The target was a type II toxin of the RelE/ParE family from Actinomycetes, and the sequence used may be a single domain of it. In bacteria, such toxins are held in check by a partner antitoxin protein.

Target sequence: MADVRFDSEPYVVYTELEKRVSSDLLAGIDDALDLLEEDPGDARVRRRSFRDGLWGIPVRDRIDDWLIVWEFHDTMPDAVVIRYLGTDPFA

The binder was a nanobody, a single antibody domain that reaches its target mainly through three loops, CDR1, CDR2 and CDR3. Its residues are numbered here sequentially along the chain.

Starting nanobody: EVQLVESGGGLVQPGGSLRLSCAASGFTFSDHVMSWVRQAPGKGLEWVSYIFGKSGRSNYADSVKGRFTISRDNSKNTLYLQMNSLRAEDTASYYCARNSDDGKGFDVWGQGTLVTVSS

A model of the two together, with the target as the first chain:
Amino acid sequence: MADVRFDSEPYVVYTELEKRVSSDLLAGIDDALDLLEEDPGDARVRRRSFRDGLWGIPVRDRIDDWLIVWEFHDTMPDAVVIRYLGTDPFA
Amino acid sequence: EVQLVESGGGLVQPGGSLRLSCAASGFTFSDHVMSWVRQAPGKGLEWVSYIFGKSGRSNYADSVKGRFTISRDNSKNTLYLQMNSLRAEDTASYYCARNSDDGKGFDVWGQGTLVTVSS
Repeated sequence: MADVRFDSEPYVVYTELEKRVSSDLLAGIDDALDLLEEDPGDARVRRRSFRDGLWGIPVRDRIDDWLIVWEFHDTMPDAVVIRYLGTDPFA
Repeated sequence: EVQLVESGGGLVQPGGSLRLSCAASGFTFSDHVMSWVRQAPGKGLEWVSYIFGKSGRSNYADSVKGRFTISRDNSKNTLYLQMNSLRAEDTASYYCARNSDDGKGFDVWGQGTLVTVSS
């Protein structure tokens, strides 16, 4: 299992989502993060590729689709880092 | 007044267990990421673990992973640290801390509770 860590910007976005009333979006994000924790090699967490080792997970929302972008940590082999969490800029 | 008050520290033998508690007051507890941070005698601060306000997602320092469990009860405004398989190197003052909103530090600290692991 991998440790999922957040960059500062995705951290803020995630905590802001938690402060709001629970939603299908947050549940979808949590499901995606759970898969990423279980196995970063799973095809479902590697739905998009942006550059060597930078992966994207689309998350559906009613209004705007969202995207999680992650990569393996530089120096911690069992850690992954969420680099982006927000509306999908490619949709 | 924003306060964090730790309790549950004490003397324990190697291989033993302790559960630390941290009572929070003066702020909306469930809105904040909370951490445990420790300081061994004569050493600097070492982050131990954090937990998100509502989702319960948590992360651990490698030194405690698999042995310590962070949890919270938002209905009681209380943060917990279950410490199992304790080792001498876990001897430290343990602090409850509220993570800053930007995720870069801690903006509220408790006074600490001492854990001594010794035979």

Every structure and every outcome below was computed, not measured, so all statements about binding are predictions.

The site on the toxin combined an edge strand (Asp3 to Phe6) with helical residues. Three features mattered. Phe6, Tyr11, Tyr14 and Thr15 formed a largely nonpolar patch. Asp30, Asp34 and Glu37 made an acidic patch. Glu18 and Lys19 sat side by side with opposite charges.

In the starting model, CDR2 did most of the work. The binder's Phe52 packed against Phe6, Tyr11, Tyr14 and Thr15, while Arg57 formed salt bridges with Asp30 and Asp34. Gly53, Lys54 and Ser55 hydrogen-bonded to Glu18 through their backbones, and the Asn59 side chain bonded to the backbone of Val4. From CDR1, Asp31 lay against Lys19 and Val33 against Tyr11. In the framework, Lys65 paired with Asp3. This was the first baseline. Each later design is compared with the best one so far.

The first design carried Tyr50Leu/Gly53Tyr, both in CDR2, and the modelled interface was essentially unchanged, so the baseline stayed as it was. Tyr50 had only grazed the target's Phe6, and Leu50 made no steady contact. Gly53 gave up its backbone bond to Glu18, but Tyr53 lay over Thr15, Glu18 and Lys19, and its side chain bonded to the Thr15 backbone. The new contacts may simply have offset the lost one; the pair does not separate the two effects.

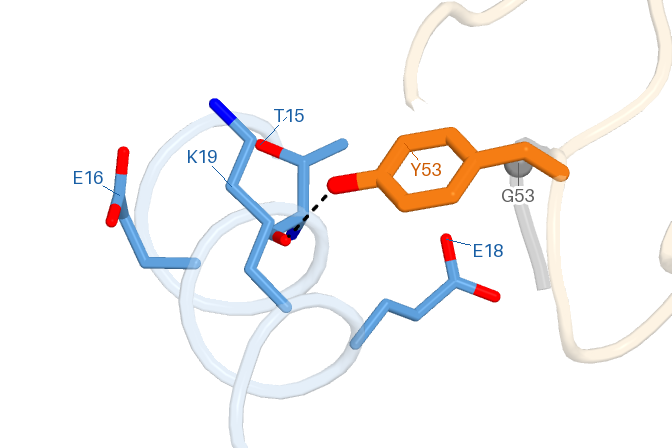
Close-up of Gly53Tyr, with the old side chain in gray, the new one in orange and target residues Thr15, Glu16, Glu18 and Lys19 in blue. Each close-up shows one of several predicted models, with close polar atoms joined by dashes; a bond that most other predictions lack is treated as absent in the text.

Next came Asp31Gln/Ser55Lys, in CDR1 and CDR2. This design was expected to be a stronger binder than the baseline and replaced it. Gln31 kept only a light touch on Lys19, where Asp31 had packed. Ser55 had bonded to Tyr14 and Glu18 through its side chain; Lys55 lost those bonds, kept the backbone bond to Glu18, lay against Asp30 and formed a salt bridge with Asp34. A positive side chain suits that acidic patch, which probably helped, although the two substitutions were not tested apart.

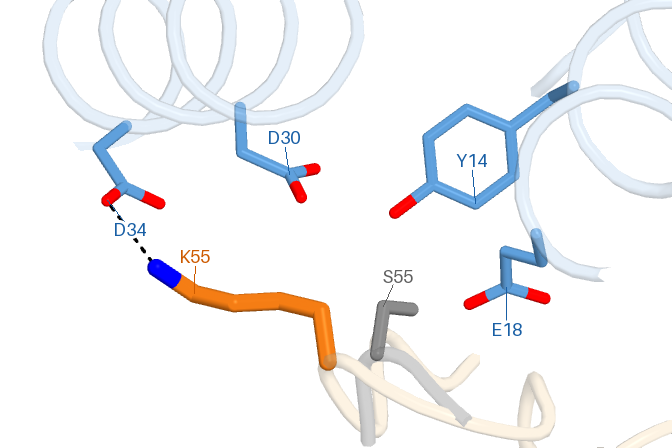
Close-up of Ser55Lys beside target residues Tyr14, Glu18, Asp30 and Asp34.

The following design combined Gln31Trp in CDR1 with Asn99Leu in CDR3. Its modelled interface improved plainly, and it became the new baseline. Trp31 packed on Lys19, which Gln31 had only brushed, and Leu99 packed on Tyr11, where Asn99 had made slight contact. Nearby, the backbones of Ser100 and Asp102 gained bonds to Tyr11 and Ser8. There were costs too: Lys54 lost its side-chain bond to the Glu18 backbone, and Asp101 lost a salt bridge with Lys19. The likely reason for the net gain is that larger or more nonpolar side chains covered more of the target surface. Which substitution contributed more is unknown.

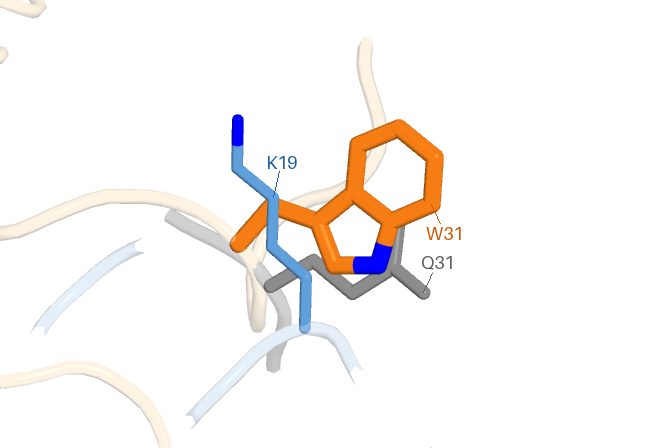
Close-up of Gln31Trp beside target residue Lys19.

Phe52Leu/Asp101Glu was then built on that baseline, and the modelled interface deteriorated severely. The baseline was kept. Phe52 had packed against Phe6, Tyr11, Tyr14, Thr15 and Glu18, whereas Asp101 had only light contact with Tyr11 and Val12. With both changed, the model could no longer place the nanobody reliably, so no new contacts can be read from it. Leucine is nonpolar but smaller than phenylalanine and has no aromatic ring, which may have left the patch poorly filled. Asp101Glu could also have contributed.

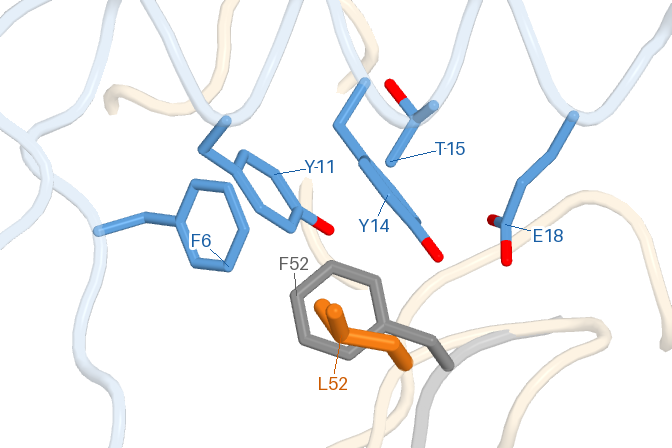
Close-up of Phe52Leu beside target residues Phe6, Tyr11, Tyr14, Thr15 and Glu18.

Gly53Tyr returned, this time with Gly103Val in CDR3, and the design was expected to be a far weaker binder than the baseline, which stood. Gly53 had supplied a backbone bond to Glu18, and Gly103 had sat lightly against Tyr11. Neither replacement had a dependable position in the model. Since Gly53Tyr had been roughly neutral in an earlier background, it cannot be blamed on its own; the added bulk of Val103 or the altered surroundings may have mattered. The contacts do not settle it.

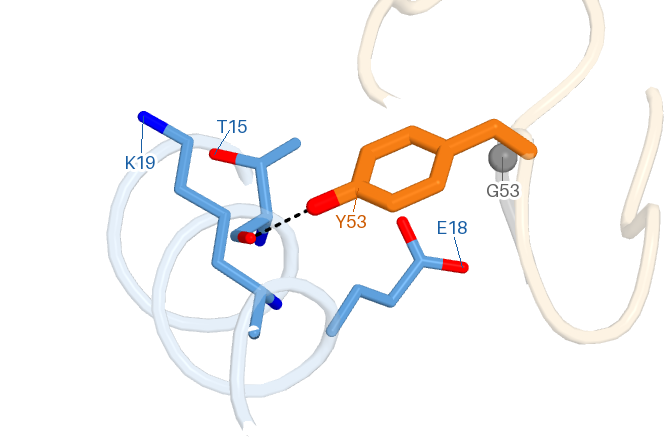
Close-up of Gly53Tyr beside target residues Thr15, Glu18 and Lys19.

In Lys54Pro/Gly103Ser, the substitutions fell in CDR2 and CDR3. The modelled interface was much worse, and the baseline went forward unchanged. Lys54 had packed on Glu18, bonded to it through the backbone and reached the Arg20 backbone with its side chain. Proline has neither the positive charge nor the long side chain to replace those contacts, a plausible reason for the loss. Gly103Ser, at a position that only skimmed Tyr11, remains a possible contributor.

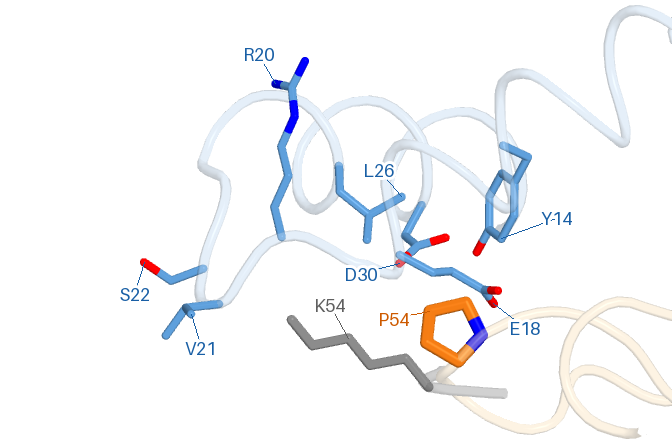
Close-up of Lys54Pro beside target residues Tyr14, Glu18, Arg20, Val21, Ser22, Leu26 and Asp30.

Asp102Asn/Lys104Glu changed two CDR3 residues and left the predicted binding about level with the baseline, which was retained. The Asp102 backbone had bonded to Ser8; Asn102 merely touched Ser8, Tyr11 and Val12. Lys104 had grazed Ser8, while Glu104 formed a hydrogen bond with it. One polar contact was lost and another gained, so the two changes may have roughly cancelled.

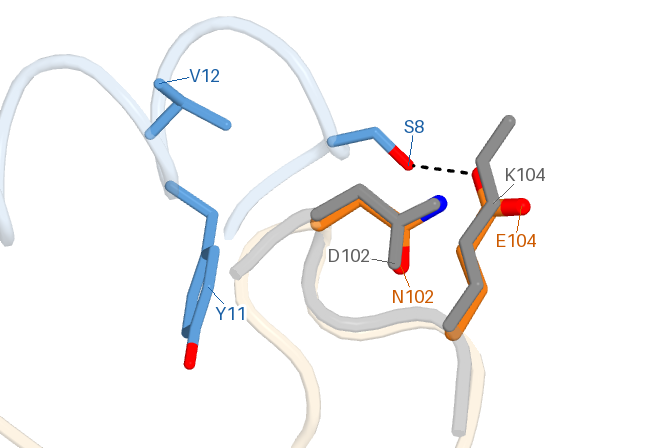
Close-up of Asp102Asn and Lys104Glu beside target residues Ser8, Tyr11 and Val12.

With Asn59Asp/Asp102Met, in CDR2 and CDR3, the design was expected to bind far less well, and the baseline did not change. Asn59 had used its side chain to bond to the Val4 backbone, and the Asp102 backbone had bonded to Ser8. Neither contact could be traced in the new model. Asp59 would have brought a negative charge near the target's Asp3, a possible source of repulsion, but Met102 may equally have been responsible.

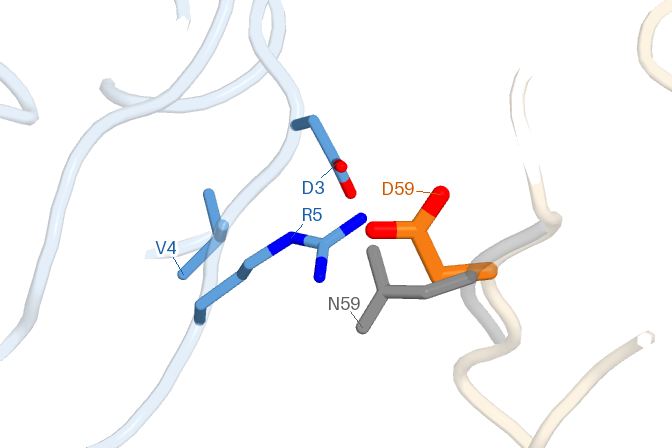
Close-up of Asn59Asp, laid onto the earlier design's pose, beside target residues Asp3, Val4 and Arg5.

Phe52Leu/Leu99Ser altered two nonpolar contacts at once, and the modelled interface fell apart relative to the baseline, which remained in place. Phe52 had covered the patch from Phe6 to Glu18, and Leu99 had packed on Tyr11. Leu52 offered less bulk and Ser99 was small and polar, so a loss of nonpolar coverage is the likeliest reading. The shares of the two cannot be divided.

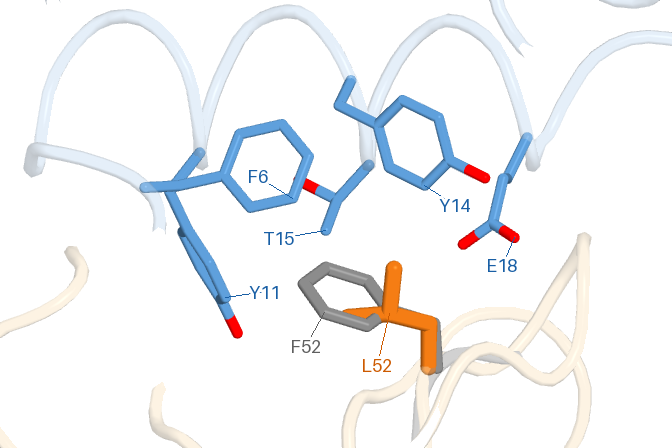
Close-up of Phe52Leu, laid onto the earlier design's pose, beside target residues Phe6, Tyr11, Tyr14, Thr15 and Glu18.

Gly53Arg/Leu99Arg put two positive side chains into CDR2 and CDR3. Predicted binding was far weaker, and the baseline held. The starting points were the Gly53 backbone bond to Glu18 and Leu99 packed on Tyr11. Arg99 would have set a charge against a mostly nonpolar contact, and Arg53 would have come near Lys19 as well as Glu18. Either could have been unfavorable; the model gave no trustworthy placement to decide between them.

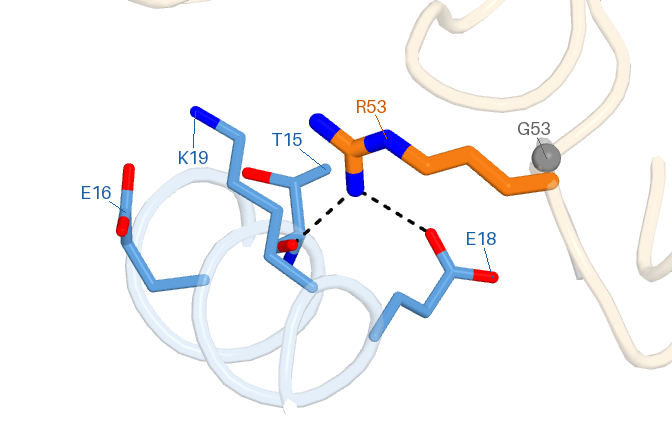
Close-up of Gly53Arg beside target residues Thr15, Glu16, Glu18 and Lys19.

Phe52His/Gly103Gln was also expected to be a much weaker binder than the baseline, so neither substitution was kept. His52 is still aromatic, but it is smaller and more polar than the Phe52 that had packed on Phe6, Tyr11, Tyr14, Thr15 and Glu18. An aromatic ring alone may therefore not be enough here. Gln103, replacing a glycine close to Tyr11, adds uncertainty.

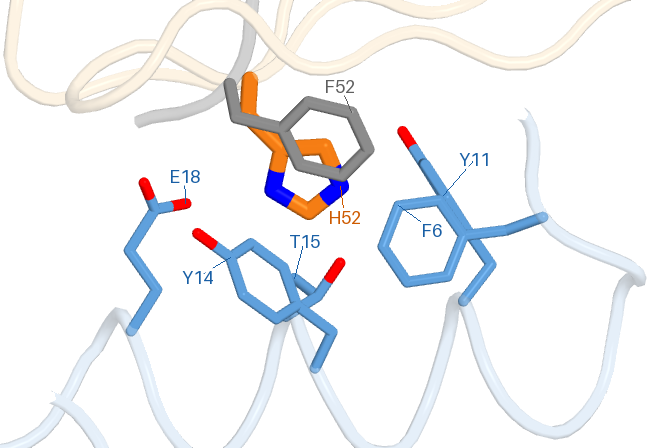
Close-up of Phe52His beside target residues Phe6, Tyr11, Tyr14, Thr15 and Glu18.

Phe52Ser/Gly103Glu paired a small polar residue in CDR2 with an acidic one in CDR3. The modelled interface deteriorated greatly, and the baseline carried on. Serine could not replace the broad nonpolar surface that Phe52 had laid over the patch, which fits the outcome. Glu103 was a larger, charged replacement near Tyr11, and its part was not isolated.

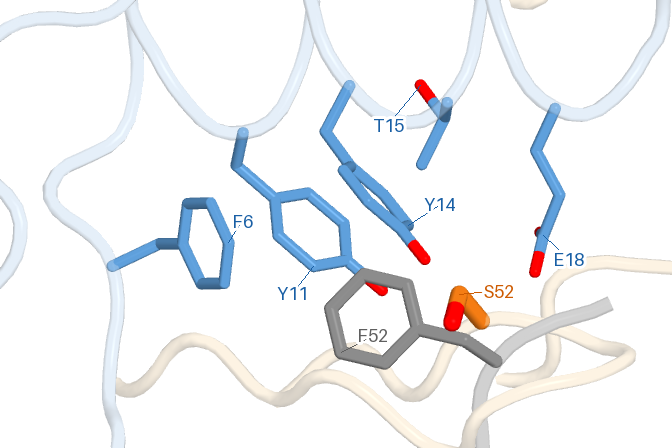
Close-up of Phe52Ser beside target residues Phe6, Tyr11, Tyr14, Thr15 and Glu18.

For Arg57Tyr/Asp102Glu, in CDR2 and CDR3, predicted binding dropped sharply below the baseline, which was left intact. Arg57 had formed salt bridges with Asp30 and Asp34, bonded to Tyr14 and the Asp30 backbone, and packed on Leu33. Tyrosine carries no positive charge to answer the acidic patch, probably a serious loss. Asp102Glu kept the negative charge on a longer side chain, but the effect of that change is unknown.

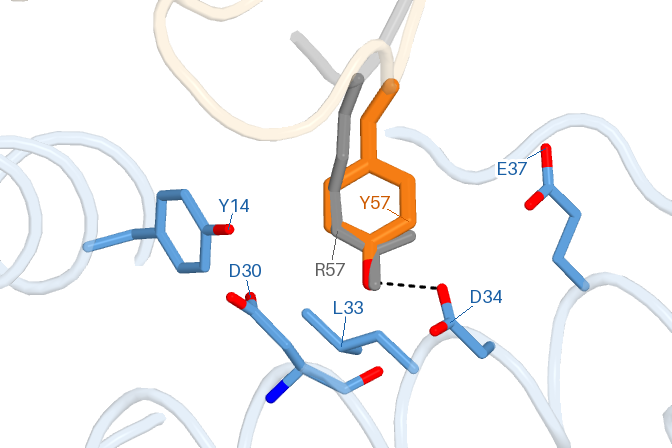
Close-up of Arg57Tyr beside target residues Tyr14, Asp30, Leu33, Asp34 and Glu37.

Asn59Leu/Lys104Glu was expected to be a stronger binder than the baseline, by a plain margin, and took its place. Asn59 gave up its side-chain bond to the Val4 backbone, but Leu59 packed across Asp3, Val4 and Arg5. Glu104 again bonded to Ser8. One blemish appeared: the binder's Asp62 came close to the like-charged Asp3. Because Lys104Glu had brought no net gain alongside Asp102Asn, the nonpolar cover from Leu59 is a likely contributor, though Asn102 could have masked a benefit in that earlier pair.

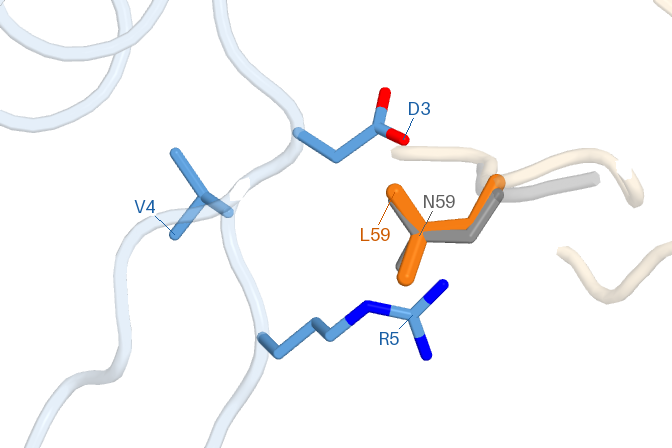
Close-up of Asn59Leu beside target residues Asp3, Val4 and Arg5.

Phe52Thr/Leu59Pro changed two CDR2 residues of this new baseline. The modelled interface became far worse, and the baseline survived. Phe52 had filled the patch around Tyr11 and Tyr14, and Leu59 had covered the strand at Asp3, Val4 and Arg5. Thr52 was smaller and more polar, while Pro59 was more rigid and less extended than leucine. Reduced packing is a reasonable inference, with no way to apportion it.

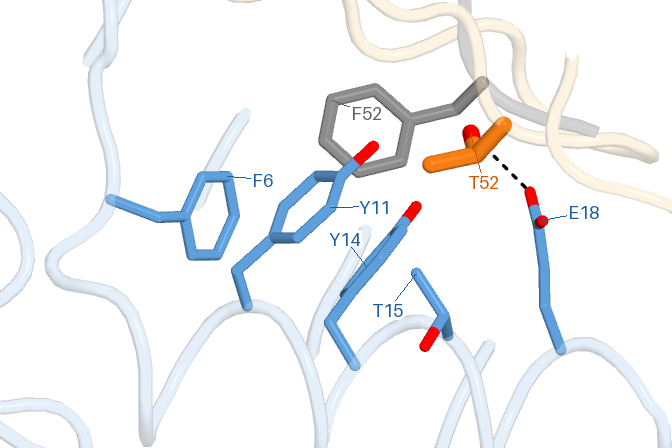
Close-up of Phe52Thr beside target residues Phe6, Tyr11, Tyr14, Thr15 and Glu18.

Phe52Asn/Leu59His changed the same two positions, and the design was expected to be a much weaker binder; the baseline was not replaced. Both new side chains were more polar than those they succeeded, a poor match for surfaces that had been covered by nonpolar groups. As before, the model gave no reliable contacts for either residue, and the two effects remain entangled.

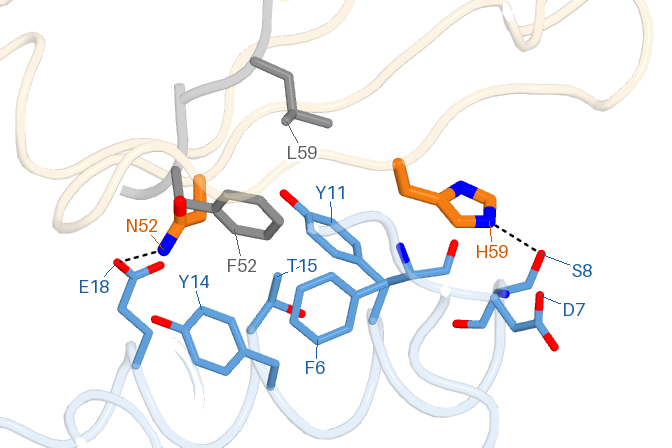
Close-up of Phe52Asn and Leu59His beside target residues Phe6, Asp7, Ser8, Tyr11, Tyr14, Thr15 and Glu18.

The best design overall was therefore the one that introduced Asn59Leu/Lys104Glu. Relative to the start it carried Asp31Trp, Ser55Lys, Asn59Leu, Asn99Leu and Lys104Glu, and it was predicted to be a far stronger binder.

Best design: EVQLVESGGGLVQPGGSLRLSCAASGFTFSWHVMSWVRQAPGKGLEWVSYIFGKKGRSLYADSVKGRFTISRDNSKNTLYLQMNSLRAEDTASYYCARLSDDGEGFDVWGQGTLVTVSS

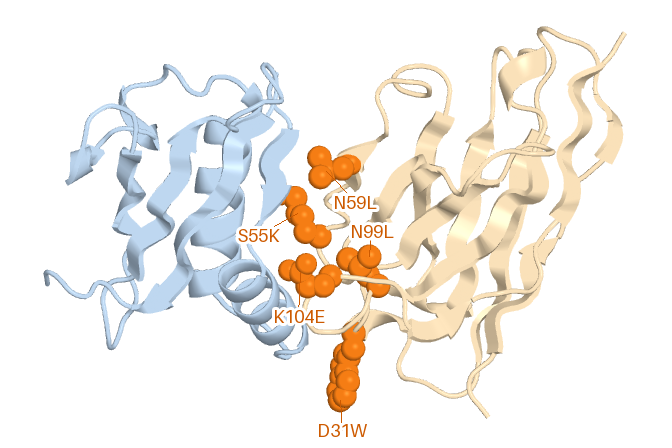
The whole final complex, with the target in pale blue, the binder in pale orange and the side chains that differ from the start as orange spheres.

What does this target want from a binder? The predictions favor a large, nonpolar aromatic side chain at position 52, against Phe6, Tyr11, Tyr14 and Thr15. Leucine, histidine, serine, threonine and asparagine there all coincided with severe losses. Each came with a second substitution, but the partners varied, which makes Phe52 the most strongly supported position.

Facing Asp30 and Asp34, the predictions favor positive charge: Arg57, joined by Lys55. Lys54 also appears worth keeping beside Glu18, and proline there is best avoided. These lessons rest on paired substitutions.

Around the edges, nonpolar cover is favored: Trp31 on Lys19, Leu99 on Tyr11, and Leu59 along Asp3, Val4 and Arg5. Serine or arginine at 99, and aspartate, proline or histidine at 59, all appeared in much weaker designs, always with a partner. Glu104 can bond to Ser8, but its separate value is unproven.

Glycine is the cautious choice at 53 and 103. Tyr53 was tolerated once and accompanied a collapse once, while valine, serine, glutamine and glutamate at 103 appeared only in designs that fared badly, never alone. At 102, asparagine was tolerated, whereas methionine and glutamate came with large losses that cannot be assigned to them. Testing these substitutions singly would be the clearest way to resolve the doubts.